Antibody variants against a DUF1488 domain-containing protein

Target, a DUF1488 domain-containing protein from Gammaproteobacteria: MEFEDAASWDDKFSGVKFAAKAAGKRYIFAVSRSALIDFFQTADTKEQAFLNFEENRSRFERLATRRVVEEKLPHDDGPIVITYLICIEYQL

Starting antibody Fv, with heavy (H:) and light (L:) chains each numbered sequentially: VH: QVQLVQSGAEVKKPGSSVKVSCKASGGSSNLRYSHWVRQAPGQGLEWMGEIDLTSGDTDYNQRFKGRVTITADESTSTAYMELSSLRSEDTAVYYCARTYGFRRTGPINIWGQGTLVTVSS VL: DIVMTQTPLSLSVTPGQPASISCRSSQSLEDSYNDIYLHWYLQKPGQSPQLLIYEGPFRFSGVPDRFSGSGSGTDFTLKISRVEAEDVGVYYCMQTYQSPETFGQGTKLEIK

Backbone model:
Amino acid sequence: MEFEDAASWDDKFSGVKFAAKAAGKRYIFAVSRSALIDFFQTADTKEQAFLNFEENRSRFERLATRRVVEEKLPHDDGPIVITYLICIEYQL
Amino acid sequence: QVQLVQSGAEVKKPGSSVKVSCKASGGSSNLRYSHWVRQAPGQGLEWMGEIDLTSGDTDYNQRFKGRVTITADESTSTAYMELSSLRSEDTAVYYCARTYGFRRTGPINIWGQGTLVTVSS
Amino acid sequence: DIVMTQTPLSLSVTPGQPASISCRSSQSLEDSYNDIYLHWYLQKPGQSPQLLIYEGPFRFSGVPDRFSGSGSGTDFTLKISRVEAEDVGVYYCMQTYQSPETFGQGTKLEIK
Repeated sequence: MEFEDAASWDDKFSGVKFAAKAAGKRYIFAVSRSALIDFFQTADTKEQAFLNFEENRSRFERLATRRVVEEKLPHDDGPIVITYLICIEYQL
Repeated sequence: QVQLVQSGAEVKKPGSSVKVSCKASGGSSNLRYSHWVRQAPGQGLEWMGEIDLTSGDTDYNQRFKGRVTITADESTSTAYMELSSLRSEDTAVYYCARTYGFRRTGPINIWGQGTLVTVSS
Repeated sequence: DIVMTQTPLSLSVTPGQPASISCRSSQSLEDSYNDIYLHWYLQKPGQSPQLLIYEGPFRFSGVPDRFSGSGSGTDFTLKISRVEAEDVGVYYCMQTYQSPETFGQGTKLEIK
């Protein structure tokens, strides 16, 4: 998968959205606030959650790739959500 | 991969106490909250209380009016639930259970096998 | 206490047919971040409960994709798109929004 450089906070979702392209299809991923805060055990702020994503971005990108491949997830059924339990399951 | 193993079934008289143990094995570092849930015969699930394994803080369902005490021994990875002043309506299967994560509000995702406690004259 | 009300309390389904279980809470289970504190469990005969769906719609590891959760606020639904014999048991919704944590009464699913 080829990940786009941009990542943004989504206030409605309360988490970080990022995207990748593969085989002409665009996948949108969303990392929940609780995944970012609970897995890294940091202060529960938007700023810290986004920092946790940025400092560990390659790990989230590998997890996102592995999840799409192993679960055969579609690109067009809304954002693929990465929760705390998903981080544990895929050994972020 | 994580397993919760509870102590065996018990038969108790009214007015006595029971203490059920729950030992965690298989990599329990991410299991912060230990819960106890009971189920009377043919009935639904009832949350009894929890302990935060990192701080030792407890939170109890007031329906038990202080009859429940939950403790933990970190050195043995074992949680305990003691129910005092037993009544016949306390006859139930008692489950220990754990949540992952930093937050108390996470889902319970690991359950013990259950311990039958029978209270009869 | 948050009261959790499940309907129906009993459900008899022909294999291969869909099933739907409703759970209503006496107050919203969403926080100011729109996180949902509603979870679904299955207790198969003679077994401990097992997590199916968590934090609203999220499927737990190893749970078949025929199980789905939906809903928000006070109204939540568990759906099984195609019931199989292994799905027999009692389904519970549970809230973890506030103490004491509470469960619905359970929905017994049987095969017709």

All structures and binding effects described here are computed predictions, not experimental findings.

1. What is the verdict on L:Y54L, with the starting design as the reference? Prediction: Unfavourable, with much weaker binding. Framework residue L:Tyr54 hydrogen-bonds to target Thr83 and rests against Thr83 and Leu85. The mutant cannot be placed reliably on the target, but leucine has neither a hydroxyl nor a ring, which may explain the loss.

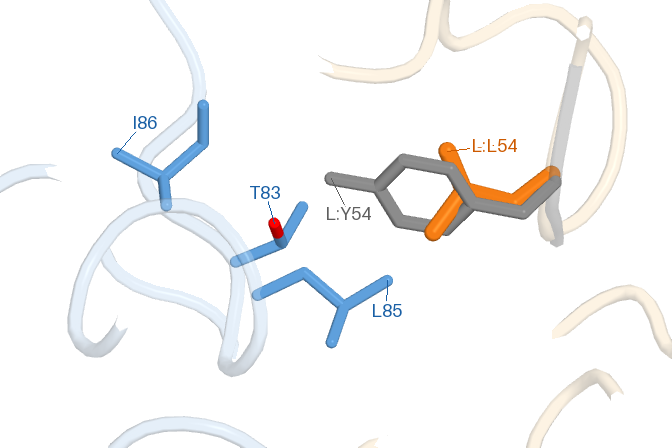
L:Y54L laid onto the reference pose, with the old side chain gray, the new one orange, and target Thr83, Leu85 and Ile86 blue. These views use one predicted model apiece and draw its polar contacts as dashes; the text counts only contacts that most of the models share.

2. Does H:R103S + H:G106Y lose affinity for the target? Prediction: No, affinity is roughly preserved, and the reference stays. In CDR-H3, serine gives up the salt bridge from H:Arg103 to target Asp38, while H:Tyr106 hydrogen-bonds to Asp38 and meets target Tyr84, where glycine makes no lasting contact. The bridge from L:Asp31 to target Arg33 also goes. Gains and losses appear to balance.

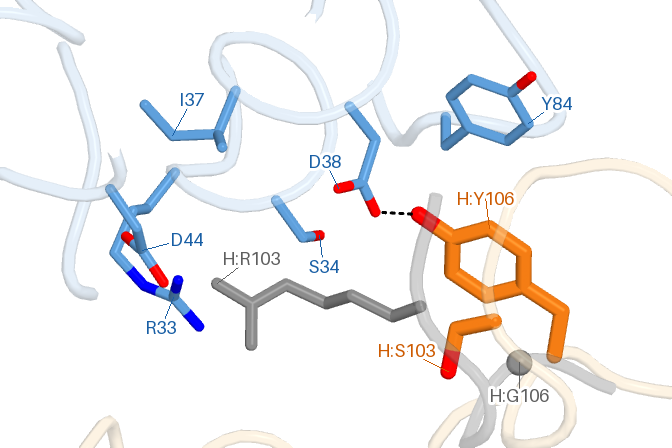
H:R103S + H:G106Y with target Arg33, Asp38 and Tyr84.

3. Could L:F58T strengthen binding? Prediction: No, it likely reduces binding. L:Phe58 in CDR-L2 lies against target Val81 and Thr83. Threonine is smaller and more polar, so it probably covers this patch less well, although the mutant's pose is uncertain.

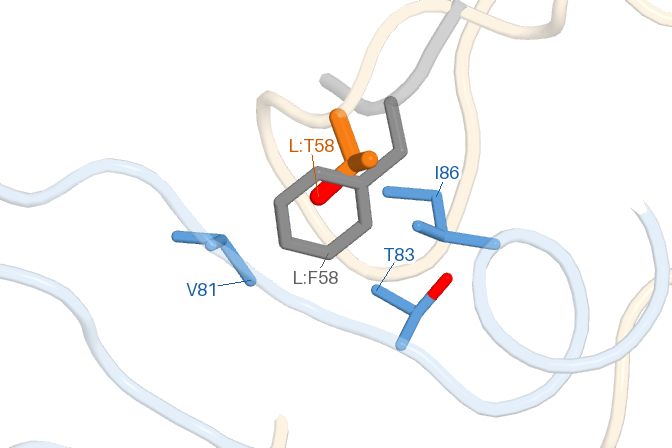
L:F58T with target Val81, Thr83 and Ile86.

4. What is the effect of L:F58W on binding? Prediction: Negative. Tryptophan remains aromatic, yet no dependable pose emerges. Since smaller and larger replacements both fare worse, the surface at target Val81 and Thr83 may suit the size and shape of phenylalanine.

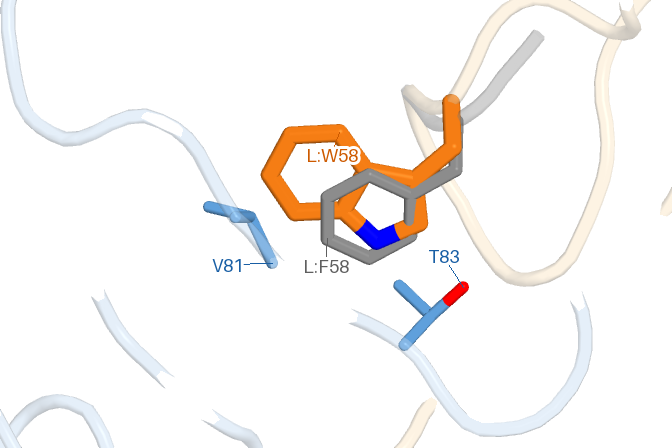
L:F58W beside target Val81 and Thr83.

5. What is the verdict on H:F102H? Prediction: Neutral, with binding about unchanged. H:Phe102 in CDR-H3 touches target Gln41, whereas histidine leans on target Tyr84. The exchange seems even, suggesting that phenylalanine is not essential here. The edit is not kept.

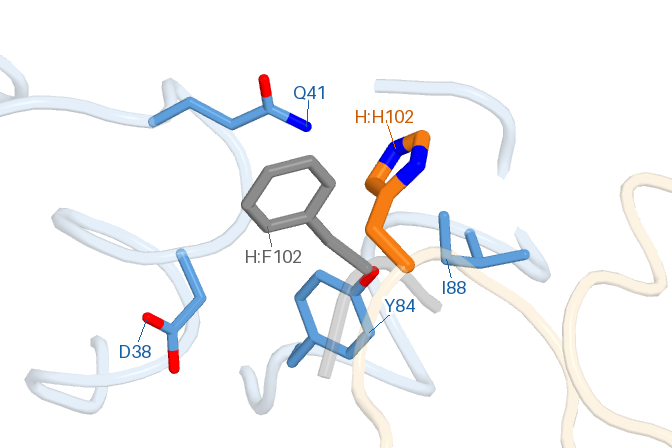
H:F102H with target Gln41 and Tyr84, the old binder laid onto the new pose.

6. Does H:R103S alone lose affinity? Prediction: Yes, affinity is lost. H:Arg103 lies against target Asp38 and pairs with its charge, despite the like charge of target Arg33 nearby. Serine cannot form that bridge, and the mutant's placement is unclear. Comparison with mutant 2 suggests that H:Tyr106 compensates there, perhaps by engaging Asp38 itself.

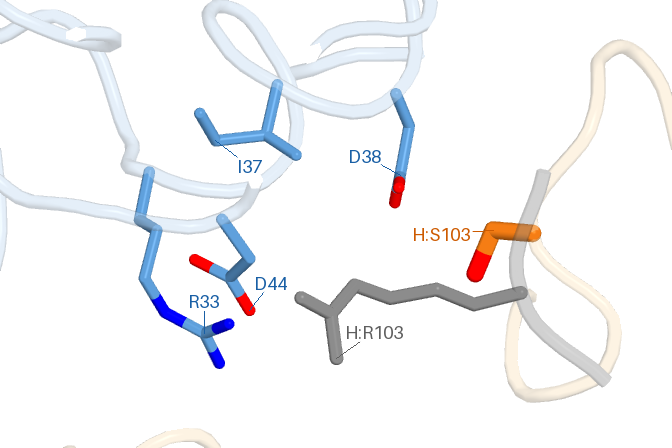
H:R103S near target Arg33 and Asp38.

7. Could H:R103T boost binding? Prediction: No, it likely weakens it, and no trustworthy pose results. Like serine, threonine is short and uncharged. Together they suggest that arginine's attraction to target Asp38 outweighs any repulsion from target Arg33.

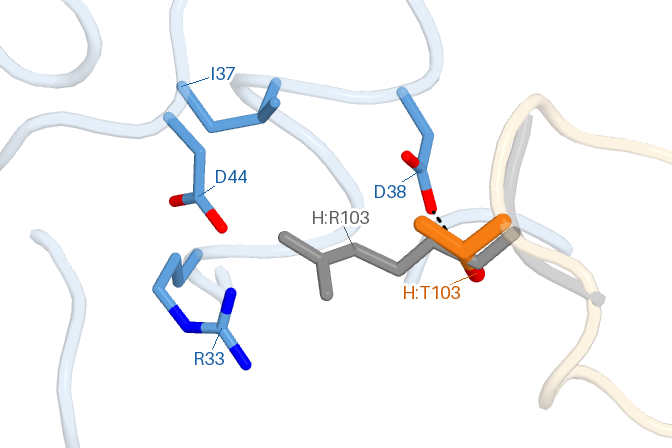
H:R103T near target Arg33 and Asp38.

8. How does L:Y33R affect binding? Prediction: Neutral. L:Tyr33 in CDR-L1 makes a backbone hydrogen bond to target Ser14 and rests on target Arg33. With arginine the pose shifts, and the new side chain meets target Ser34 and forms salt bridges with Asp38 and Asp44. H:Phe102 and H:Arg103 gain contact with target Tyr84, but L:Asp31 and L:Asp35 lose their bridges to target Arg33. These changes seem to cancel, and the reference stays.

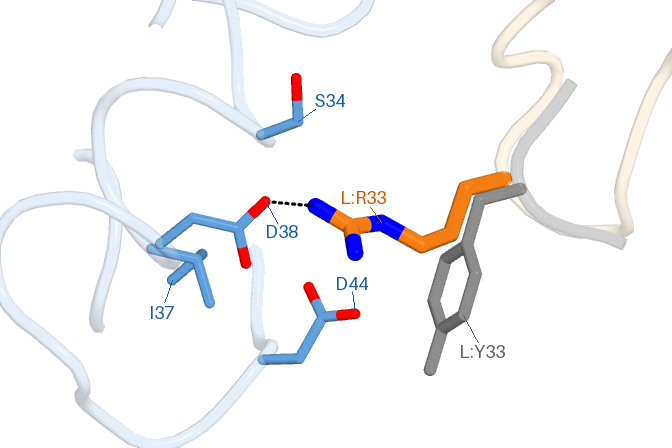
L:Y33R with target Ser34, Asp38 and Asp44, the old binder laid onto the new pose.

9. What is the verdict on H:N109Q + L:D35Y? Prediction: Unfavourable, with weaker binding. H:Asn109 only grazes target Leu85, while L:Asp35 forms a salt bridge with target Arg33. Removing that negative charge is a plausible cause, but the pose is unresolved and the effects of the edits cannot be separated.

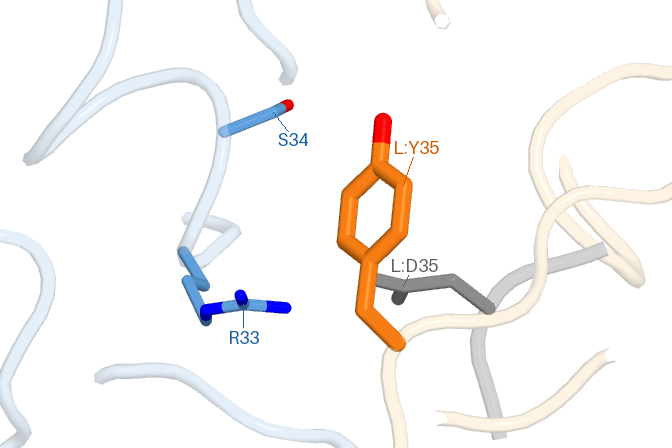
L:D35Y with target Arg33 and Ser34.

10. Does the L:Y54V mutant lose affinity? Prediction: Yes, a great deal. As with leucine, no reliable pose is found. Valine is short and cannot reproduce tyrosine's hydrogen bond to target Thr83, so hydrophobicity alone appears insufficient beside Thr83 and Leu85. Neither mutant distinguishes the value of the ring from that of the hydroxyl.

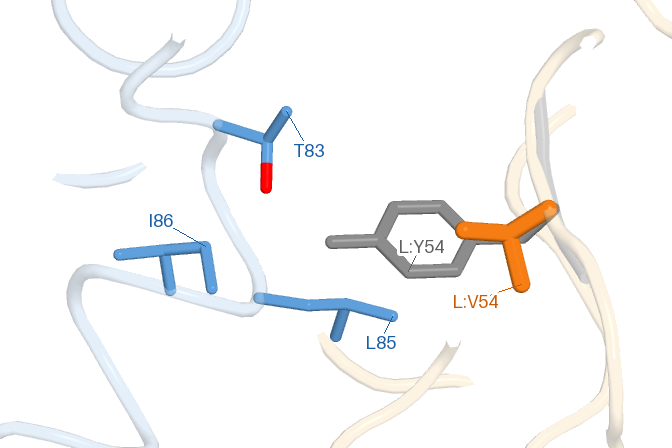
L:Y54V laid onto the reference pose, with target Thr83, Leu85 and Ile86.

11. Could H:N30R strengthen binding? Prediction: Yes, it likely does. H:Asn30 in CDR-H1 scarcely reaches target Tyr84 and Ile88. Arginine lies against target Phe39 and Ile88 and hydrogen-bonds to the Phe39 backbone. Its length probably helps, offering a nonpolar stem for packing and a polar tip for bonding. This mutant becomes the reference.

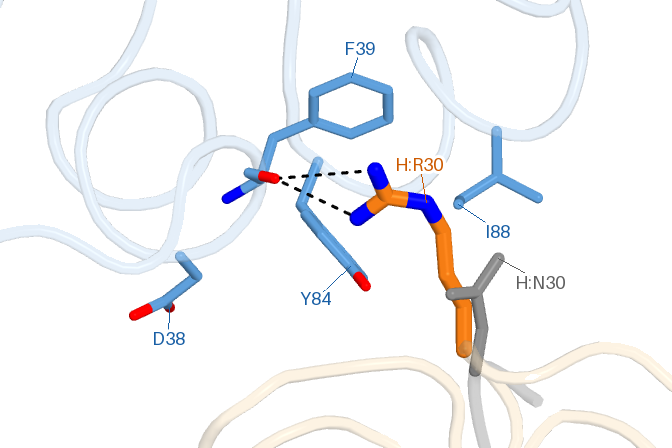
H:N30R with target Phe39, Tyr84 and Ile88.

12. What is the effect of H:S28D + H:F102P on binding? Prediction: Positive, and strongly so. Neither H:Ser28 nor H:Asp28 holds a steady target contact. In the current reference H:Phe102 touches target Asp38 and Gln41, whereas proline sits against Asp38 and Tyr84. H:Asn109 settles onto target Leu85, although H:Arg30 lets go of target Phe39 and L:Asp31 loses its bridge to target Arg33. Proline may stiffen CDR-H3 in a useful shape, but the contacts do not explain so large a gain, and neither edit is tested alone. Both enter the reference.

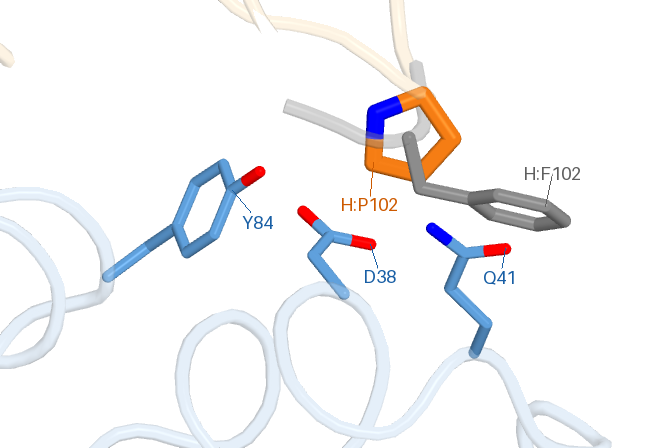
H:F102P with target Asp38, Gln41 and Tyr84.

13. What is the verdict on H:P102G + L:D35Y? Prediction: Unfavourable, with far weaker binding. Glycine removes the ring that meets target Asp38 and Tyr84 and may loosen the loop, while tyrosine removes the charge paired with target Arg33. The mutant has no clear pose, and either edit or both could be responsible.

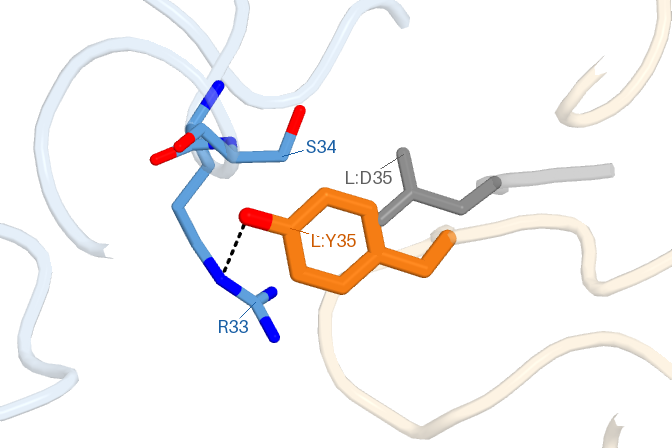
L:D35Y beside target Arg33 and Ser34.

14. Does H:N109T lose affinity? Prediction: No, it gains affinity. Both asparagine and threonine contact target Leu85 from CDR-H3, but threonine's methyl group may suit that nonpolar side chain better. The salt bridge from L:Asp31 to target Arg33 also returns and may contribute. The edit joins the reference.

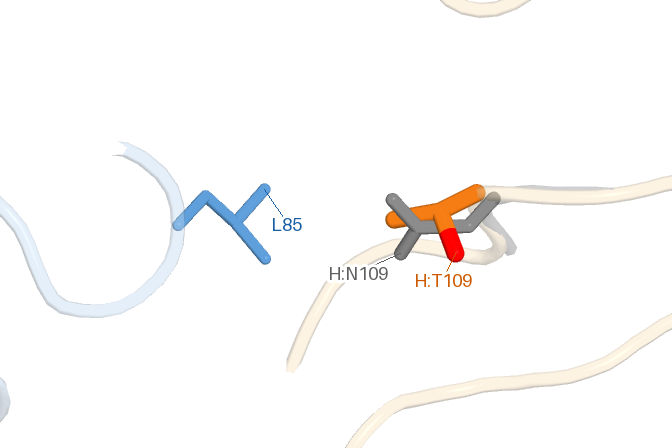
H:N109T with target Leu85.

15. Could L:Y33D boost binding? Prediction: No, it likely reduces binding. Aspartate stays against target Arg33 and forms a salt bridge with it, but the backbone hydrogen bond to target Ser14 disappears, as does the bridge from L:Asp31. The new charge pair seems merely to replace an existing one, at the cost of tyrosine's broad ring.

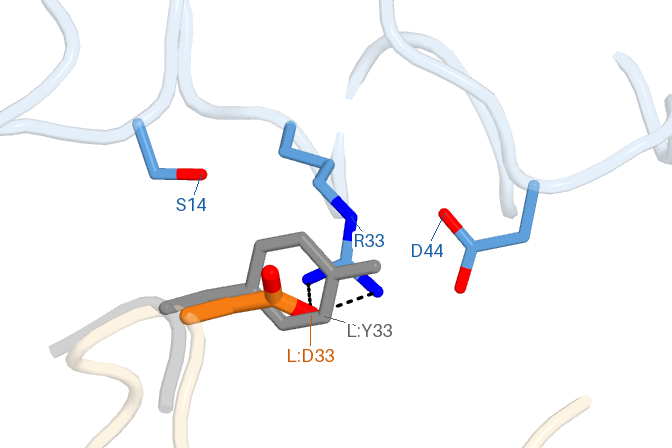
L:Y33D with target Ser14, Arg33 and Asp44.

16. What is the effect of L:Q98E on binding? Prediction: Neutral. Neither glutamine nor glutamate at this CDR-L3 position keeps in contact with the target, which probably explains why the added charge matters little. The reference stays.

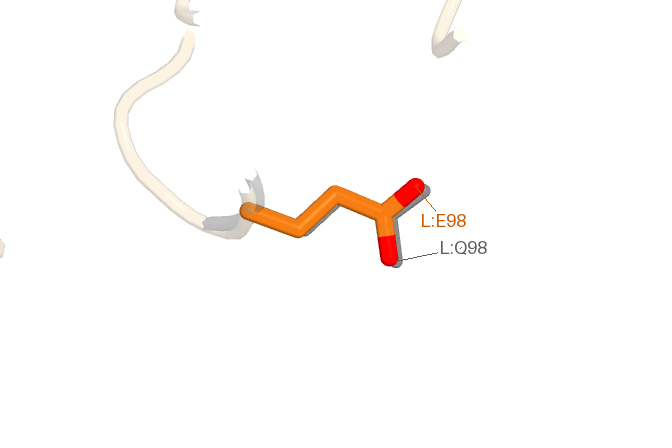
L:Q98E, with no target residue close enough to draw.

The best design overall is mutant 14, which carries H:S28D + H:N30R + H:F102P + H:N109T. Its interface is modelled with confidence, and it is predicted to bind far better than the start.

Its sequence: VH: QVQLVQSGAEVKKPGSSVKVSCKASGGDSRLRYSHWVRQAPGQGLEWMGEIDLTSGDTDYNQRFKGRVTITADESTSTAYMELSSLRSEDTAVYYCARTYGPRRTGPITIWGQGTLVTVSS VL: DIVMTQTPLSLSVTPGQPASISCRSSQSLEDSYNDIYLHWYLQKPGQSPQLLIYEGPFRFSGVPDRFSGSGSGTDFTLKISRVEAEDVGVYYCMQTYQSPETFGQGTKLEIK

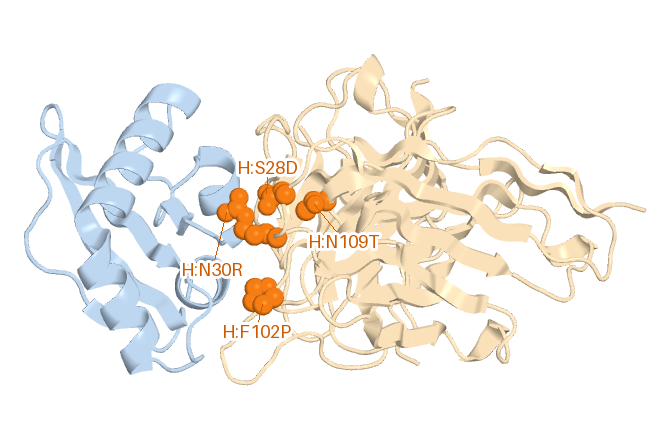
The whole final complex, with the target pale blue, the binder pale orange, and side chains that differ from the start as orange spheres.

The predictions favour a binder that covers the target from Val81 to Glu89 while pairing with the charges of target Arg33 and Asp38. On the light chain, they favour L:Tyr54 for hydrogen bonding and packing at target Thr83 and Leu85, and L:Phe58 for its fit against target Val81 and Thr83. L:Phe60 and L:Ser61 contact target Leu85 and Glu89 respectively, though neither is varied.

On the heavy chain, they favour the long H:Arg30 at target Ile88 and the compact H:Thr109 at target Leu85. H:Pro102 is favoured in company with H:Asp28, and it joins the unvaried H:Tyr100 and H:Gly101 around target Tyr84. Target Asp38 appears to need a partner, either the positive H:Arg103 or a hydrogen-bonding H:Tyr106. Target Arg33 is met by the acidic L:Asp31 and L:Asp35, with L:Tyr33 alongside.

The predictions argue against leucine or valine in place of L:Tyr54, threonine or tryptophan in place of L:Phe58, and aspartate in place of L:Tyr33. They also disfavour a short, neutral replacement for H:Arg103 without compensation. L:D35Y, H:N109Q and H:P102G call for caution, although the evidence against them comes only from paired edits.